# Editing a minibinder against a MoaD/ThiS family protein

A loop glutamate stands out at the edge of a hydrophobic patch of β-strand residues on the target, a MoaD/ThiS family protein from the TACK group. A 91-residue minibinder covers this site with its first two helices.

Target sequence: MEGGGLRVKVVLASIYREAAGVKELDLNLPEGATLRDLLLKLAELYGGPFTRLMAEDGSISRDALLFVNGMSLRDASSKLKEGDFVFIASENVEAEASFIKNK

Starting binder sequence: MSLIERIRRALKKAFEIERELKEAMGGRYSKESARSPRKEFAKRLLNLILNQKEKTPSEREKVEKVKKFLEDFVEGKVSDEEVEEFIKELQ

In silico complex, binder last:
């Protein structure tokens, strides 16, 4: 695993933190993994709003903010690297407030 | 909700998100690295403004102040205290 994979740190904010119940986690991904692979893994782990982060066509939700090593990244085919820091938040105030109140 | 209140709430949320990002990145977050998230916040706020085509004279005046603020924000020319003050005074 260590020799053939990569480890990333994921930090969650907004509705994603609430849905996962954790602020941060470390994930092991296969070597060559992309942002798409990470987002699918998060949807598998936590469900909820993570399942709406990325559409089937690979487009990332307009309400989602993704920063990889502090840089905005919206291309799901982008490859991740060992030690990448991935921050995920929601900027949609109205949708976020509704989600929180209804859960 | 008025355009200006929508802008104020969006800006407050963006600032909160940036603070969480800065905390999470620690020493890796600098004025240079802040440019990318700040550009993203500014782009989204400008789209919010653009989506309301008709504006009152009062709204137009405040929008111009917001646009100038966003330029300075992205360029790292405003302190956290100045951001908070701008948000508080925008109404």
């Amino acid at each position: 695993m260590e020799g053939g994979g990569l480890r990333v740190k994921v930090v969650l904010a907004s509705i994603y933190r609430e849905a996962a119940g954790v602020k941060e986690l470390d994930l092991n991904l296969p070597e060559g993994a992309t942002l798409r692979d990470l987002l699918l893994k998060l949807a598998e782990l936590y469900g909820g709003p993570f399942t709406r982060l990325m559409a089937e066509d690979g487009s990332i939700s307009r309400d989602a903010l993704l920063f990889v090593n502090g840089m905005s990244l919206r291309d799901a085919s982008s490859k991740l690297k060992e030690g990448d820091f991935v921050f995920i938040a929601s900027e949609n105030v109205e949708a976020e407030a509704s989600f929180i109140k209804n859960k | 909700m008025s355009l200006i209140e929508r802008i104020r709430r969006a800006l407050k949320k963006a600032f909160e998100i940036e603070r969480e990002l800065k905390e999470a990145m620690g020493g890796r977050y600098s004025k240079e690295s802040a440019r990318s998230p700040r550009k993203e916040f500014a782009k989204r706020l400008l789209n919010l403004i653009l989506n309301q085509k008709e504006k009152t004279p009062s709204e137009r005046e405040k929008v111009e102040k917001v646009k100038k603020f966003l330029e300075d924000f992205v360029e790292g020319k405003v302190s956290d205290e100045e951001v908070e003050e701008f948000i508080k005074e925008l109404q």

All structures and outcomes here are computed, with no affinity measurements behind them. Each candidate edits the running best, initially the starting binder.

## 1. A24L

A24L, compared with the running best, is predicted to reduce affinity sharply. On binder helix 1, Ala24 rests against target Val11 and Phe85. Leucine keeps Val11 but trades Phe85 for Phe87, suggesting that the larger side chain cannot settle into the same space.

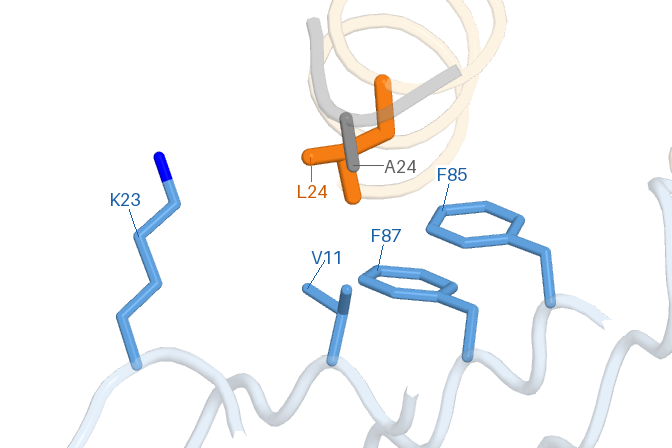
A24L with target Val11, Phe85 and Phe87, showing the old side chain in gray, the new one in orange and target residues in blue. Only one of the repeated predictions is pictured each time, with dashes for its possible hydrogen bonds; the text goes by what most predictions agree on, which may be fewer bonds.

## 2. A10L

With A10L, predicted affinity stays about where it was. Ala10, on binder helix 1, has no lasting target contact, whereas leucine reaches the loop glutamate, Glu91. The added contact brings no clear benefit, and the edit is set aside.

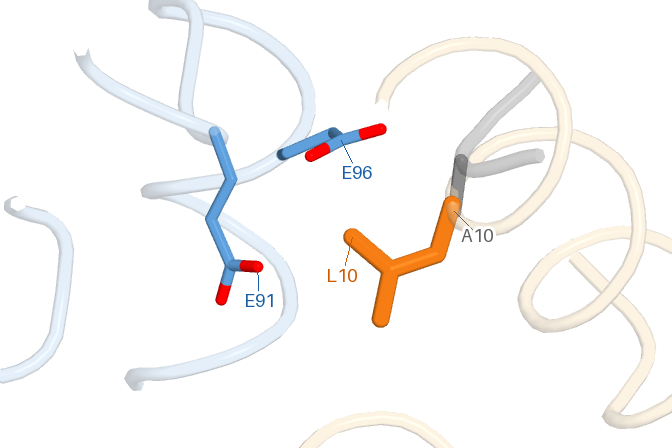
A10L with target Glu91 and Glu96.

## 3. P37V

The P37V candidate is expected to bind better and becomes the running best. Both side chains meet target Phe67 from helix 2, but valine restores the backbone NH that proline lacks and may let the helix seat better. Binder Ser33 gains target Gly70 and binder Glu40 gains Phe67, while binder Ile17 loses target Leu65 and Glu91.

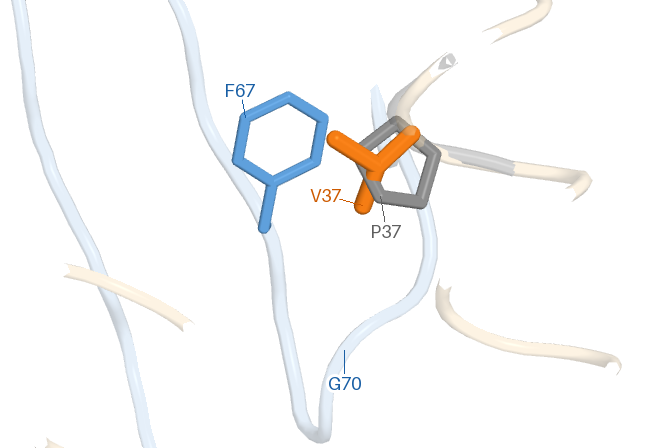
P37V with target Phe67 and Gly70.

## 4. E40S

For E40S, the predicted verdict is a loss. Binder Glu40, on helix 2, lies against target Phe67 and hydrogen-bonds to Ser72. Serine keeps the ring contact but loses the bond, probably because it is too short.

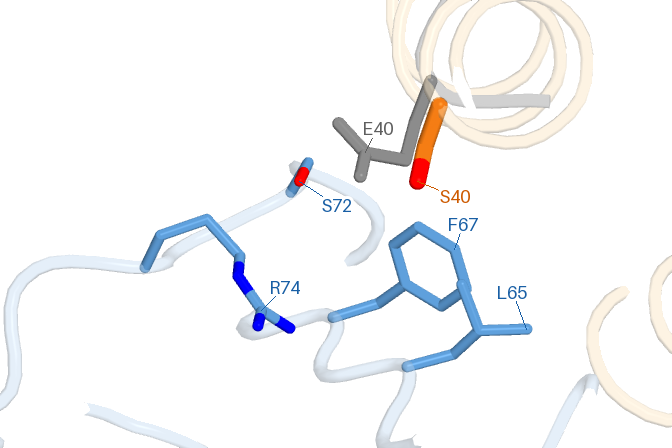
E40S with target Phe67 and Ser72.

## 5. A14L/S36N

A14L/S36N is predicted to enhance affinity over the running best, and both edits are carried forward. On binder helix 1, Leu14 grazes target Leu65 and Glu91, where alanine has no stable contact. On helix 2, Asn36 retains serine's contact with target Met71 and its hydrogen bond to the Ser72 backbone. Binder Ile17 regains Leu65, and binder Glu40 settles against Ser72. Neither edit can be credited alone.

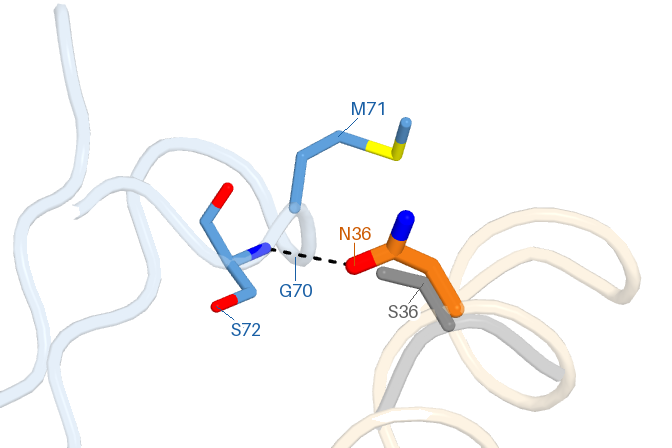
S36N with target Gly70, Met71 and Ser72.

## 6. A10L

With A10L on this background, modelled affinity rises, and the edit is kept. Leucine again meets target Glu91, and binder Lys13 recovers the salt bridge to target Glu96 seen at the start. The contrast with candidate 2 suggests a dependence on the intervening edits, perhaps on Leu14 one helical turn away.

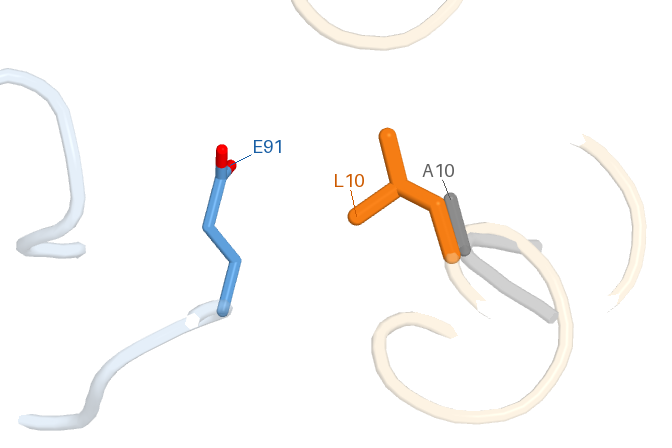
A10L with target Glu91.

## 7. I17K

The I17K candidate is expected to bind less well. Binder Ile17, on helix 1, covers target Leu65, Phe87 and Ala89. Lysine exchanges Phe87 for Ala13, and binder Phe41 loses Leu65. A charged group is probably costly on this nonpolar surface.

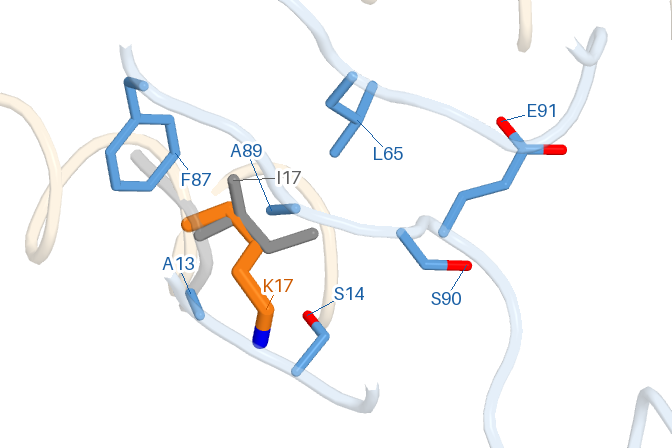
I17K with target Ala13, Leu65, Phe87 and Ala89.

## 8. A24R/R28I

For A24R/R28I, the computed result is a loss. Arg24 keeps target Val11 and Phe85 and adds a salt bridge to target Glu24. In the binder's loop, Ile28 gives up arginine's faint contact with Phe85, while binder Asn36 loses its bond to target Ser72. Crowding at position 24 would fit candidate 1, but either edit could be responsible.

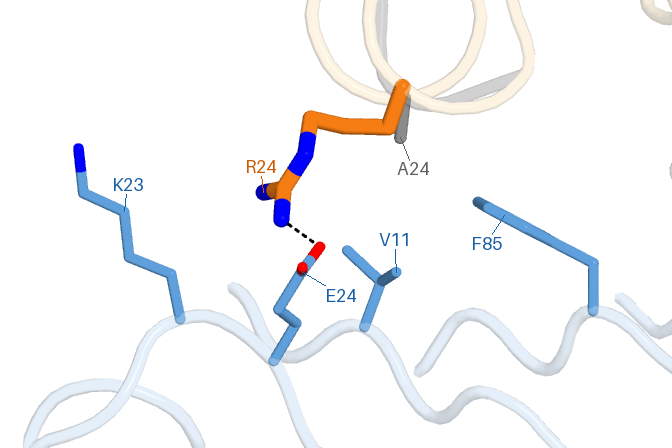
A24R with target Val11, Glu24 and Phe85.

## 9. I17H

I17H, compared with the running best, is predicted to reduce affinity. Histidine keeps isoleucine's partners and adds a hydrogen bond to the target Ser90 backbone. Although some packing is gained elsewhere, binder Ser33, Asn36 and Phe41 each lose a contact. As with lysine, a polar residue here may disturb the seating of helix 2.

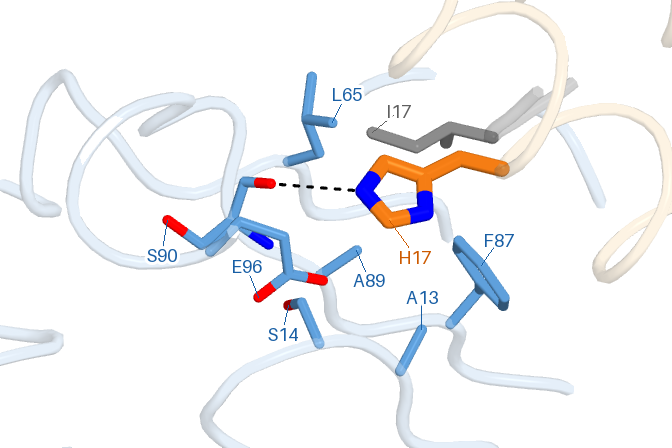
I17H with target Leu65, Phe87, Ala89 and Ser90.

## 10. R44T

With R44T, predicted affinity falls steeply. From binder helix 2, Arg44 hydrogen-bonds to the backbone of target Arg62 and Ala64, lies against Leu65 and forms a salt bridge with Glu91. The short, neutral threonine reaches only Glu91, and its hydrogen bond there seems a poor substitute for that network.

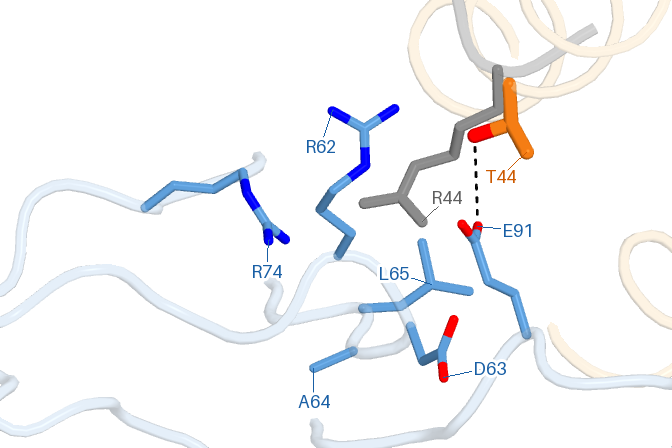
R44T with target Arg62, Ala64, Leu65 and Glu91.

## 11. R44Y

The R44Y candidate is expected to bind far less well. Tyrosine bonds to the target Arg62 backbone and touches Leu65 and Glu91, but the Ala64 bond and the salt bridge disappear. Bulk apparently cannot replace arginine's charge and multiple hydrogen-bond donors.

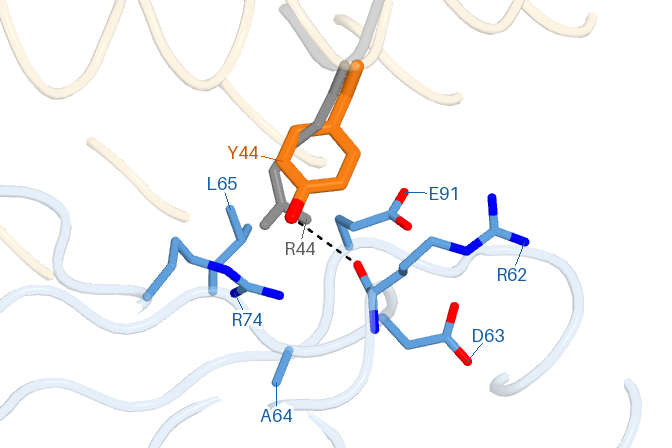
R44Y with target Arg62, Ala64, Leu65 and Glu91.

## 12. E32K

For E32K, the predicted verdict is neutral, and the running best is unchanged. Either side chain at this helix 2 position only brushes target Met71, which probably explains why reversing the charge matters little.

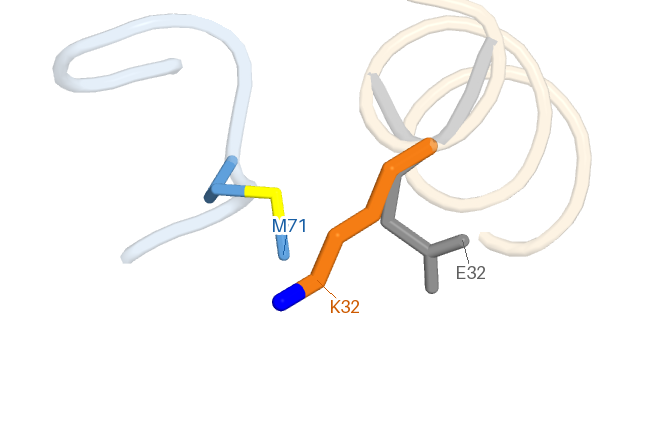
E32K with target Met71.

## 13. L14Q

L14Q is predicted to lower affinity relative to the running best. Glutamine replaces leucine's light contacts with target Leu65 and Glu91 with a hydrogen bond to Glu91. That bond may not repay the cost of stripping water from the polar groups.

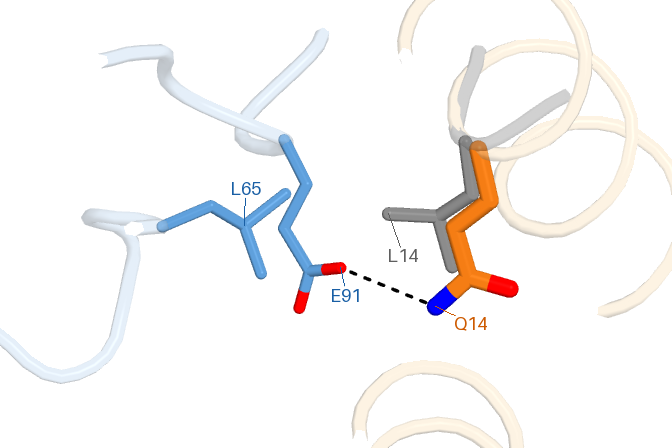
L14Q with target Leu65 and Glu91.

## 14. L10E

With L10E, computed affinity falls. Where leucine rests against target Glu91, glutamate brings a second negative charge close, and repulsion is the likely penalty. Binder Lys13 gains a bond to the Glu91 backbone but loses target Val93 and Glu96.

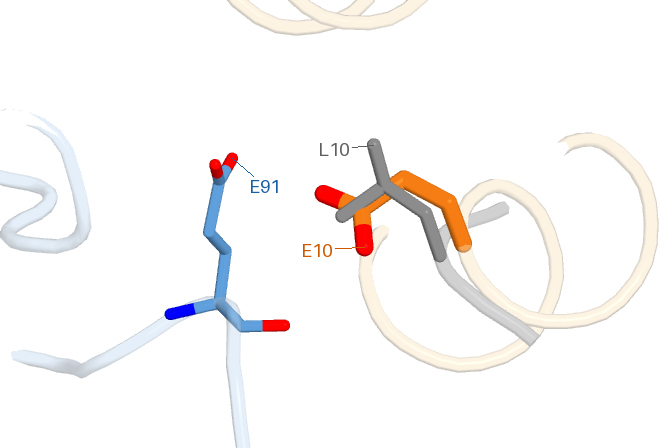
L10E with target Glu91.

## 15. L21V/M25R

The L21V/M25R candidate is expected to bind more weakly. On binder helix 1, Leu21 spans target Phe67 and Phe87, but the shorter valine reaches only Phe87. Arg25 keeps methionine's contacts with target Asn69 and Phe85 and bonds to the Asn69 backbone, but loses Gly70. Thinner packing is a plausible cause, though the two edits cannot be separated.

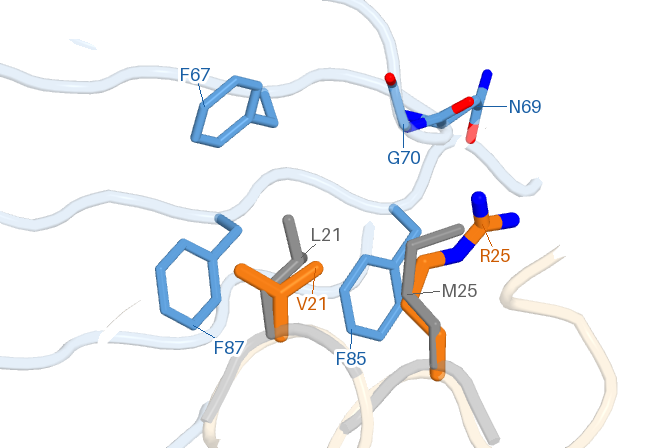
L21V/M25R with target Phe67, Asn69, Gly70, Phe85 and Phe87.

## 16. L14F

For L14F, the modelled result is neutral, so leucine stays. Phenylalanine sits more firmly against target Leu65 and Glu91, and binder Arg9 gains a salt bridge to target Glu94. Contacts lost by binder Lys13, Ser33 and Asn36 may offset these gains.

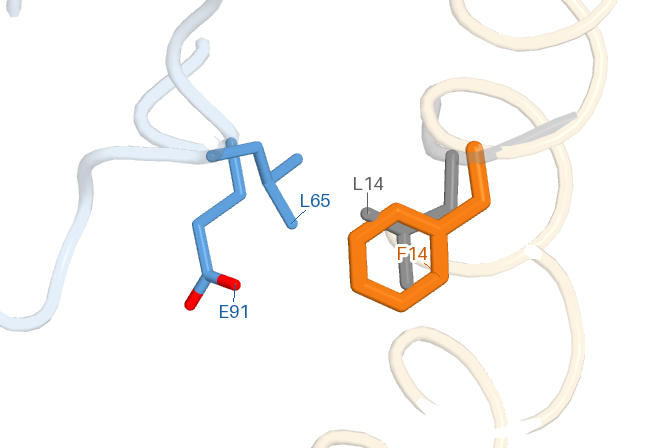
L14F with target Leu65 and Glu91.

## 17. K13M/V37N

K13M/V37N, compared with the running best, is predicted to reduce affinity. On binder helix 1, Met13 keeps target Glu91 and Val93 but cannot form lysine's salt bridge to Glu96. Asn37 retains target Phe67, adds Met71 and bonds to the Gly70 and Ser72 backbone. Packing also shifts, with binder Ile17 leaving target Leu65 and Phe87 for Phe67. Either edit could account for the decline.

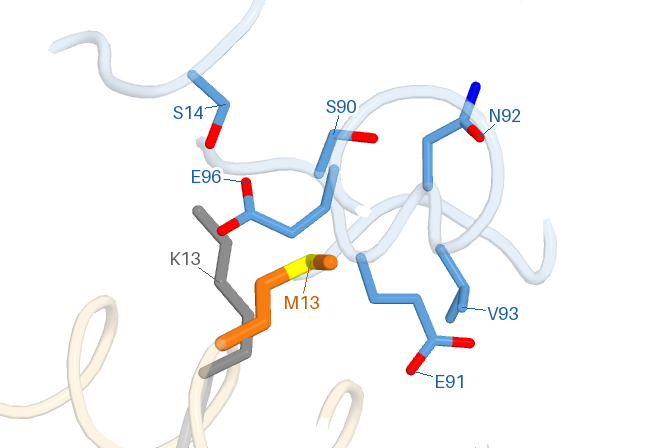
K13M with target Glu91, Val93 and Glu96.

## 18. R44K

With R44K, predicted affinity falls, though less than with threonine or tyrosine. Lysine preserves the target Arg62 bond, the Leu65 contact and the Glu91 salt bridge, but misses the Ala64 backbone. Binder Glu40 also loses its bond to target Ser72, and binder Phe41 leaves target Phe67. Charge appears to supply only part of arginine's contribution.

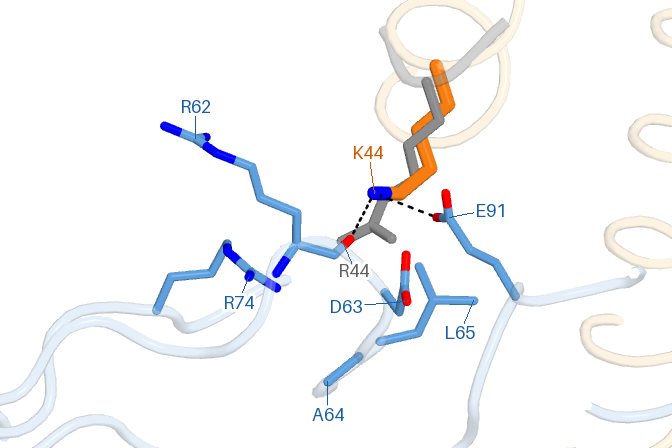
R44K with target Arg62, Ala64, Leu65 and Glu91.

## The final design and what the target favors

The overall best is candidate 6, which carries A10L/A14L/S36N/P37V. It is predicted to bind far better than the starting binder, and its interface is modelled with confidence.

Final binder sequence: MSLIERIRRLLKKLFEIERELKEAMGGRYSKESARNVRKEFAKRLLNLILNQKEKTPSEREKVEKVKKFLEDFVEGKVSDEEVEEFIKELQ

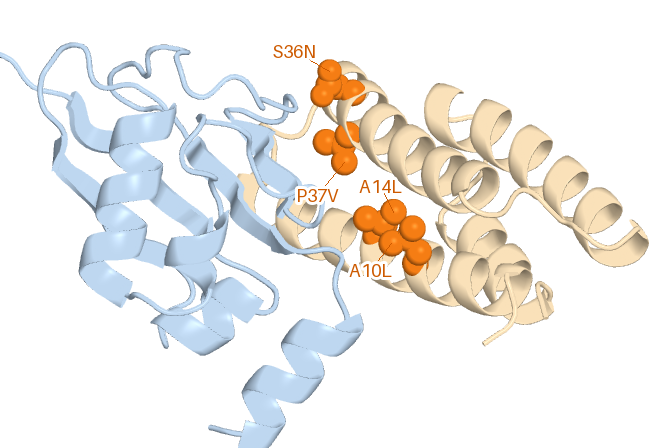
The final complex, with the target in pale blue, the binder in pale orange and side chains that differ from the start as orange spheres.

The predictions favor a nonpolar center, with binder Ile17, Leu21, Met25, Val37, Phe41 and a small Ala24 covering the patch formed by target Val11, Leu65, Phe67, Phe85 and Phe87. Beside target Glu91, they favor leucine at binder position 10, given the other retained edits, and leucine or phenylalanine at 14.

Among the polar contacts, the clearest predicted preference is for binder Arg44, which links the target backbone to Glu91 despite lying near target Arg74. Binder Glu40 supplies the reach to bond with target Ser72. Binder Lys13 and Asn36 add bonds to target Glu96 and Ser72, respectively, although neither is tested alone.

The predictions argue against replacing Arg44, and against bulk at binder position 24, proline at 37, negative charge at 10 and polar side chains at 14 or 17. An added hydrogen bond or salt bridge is no assurance of better predicted binding, particularly where it displaces nonpolar packing.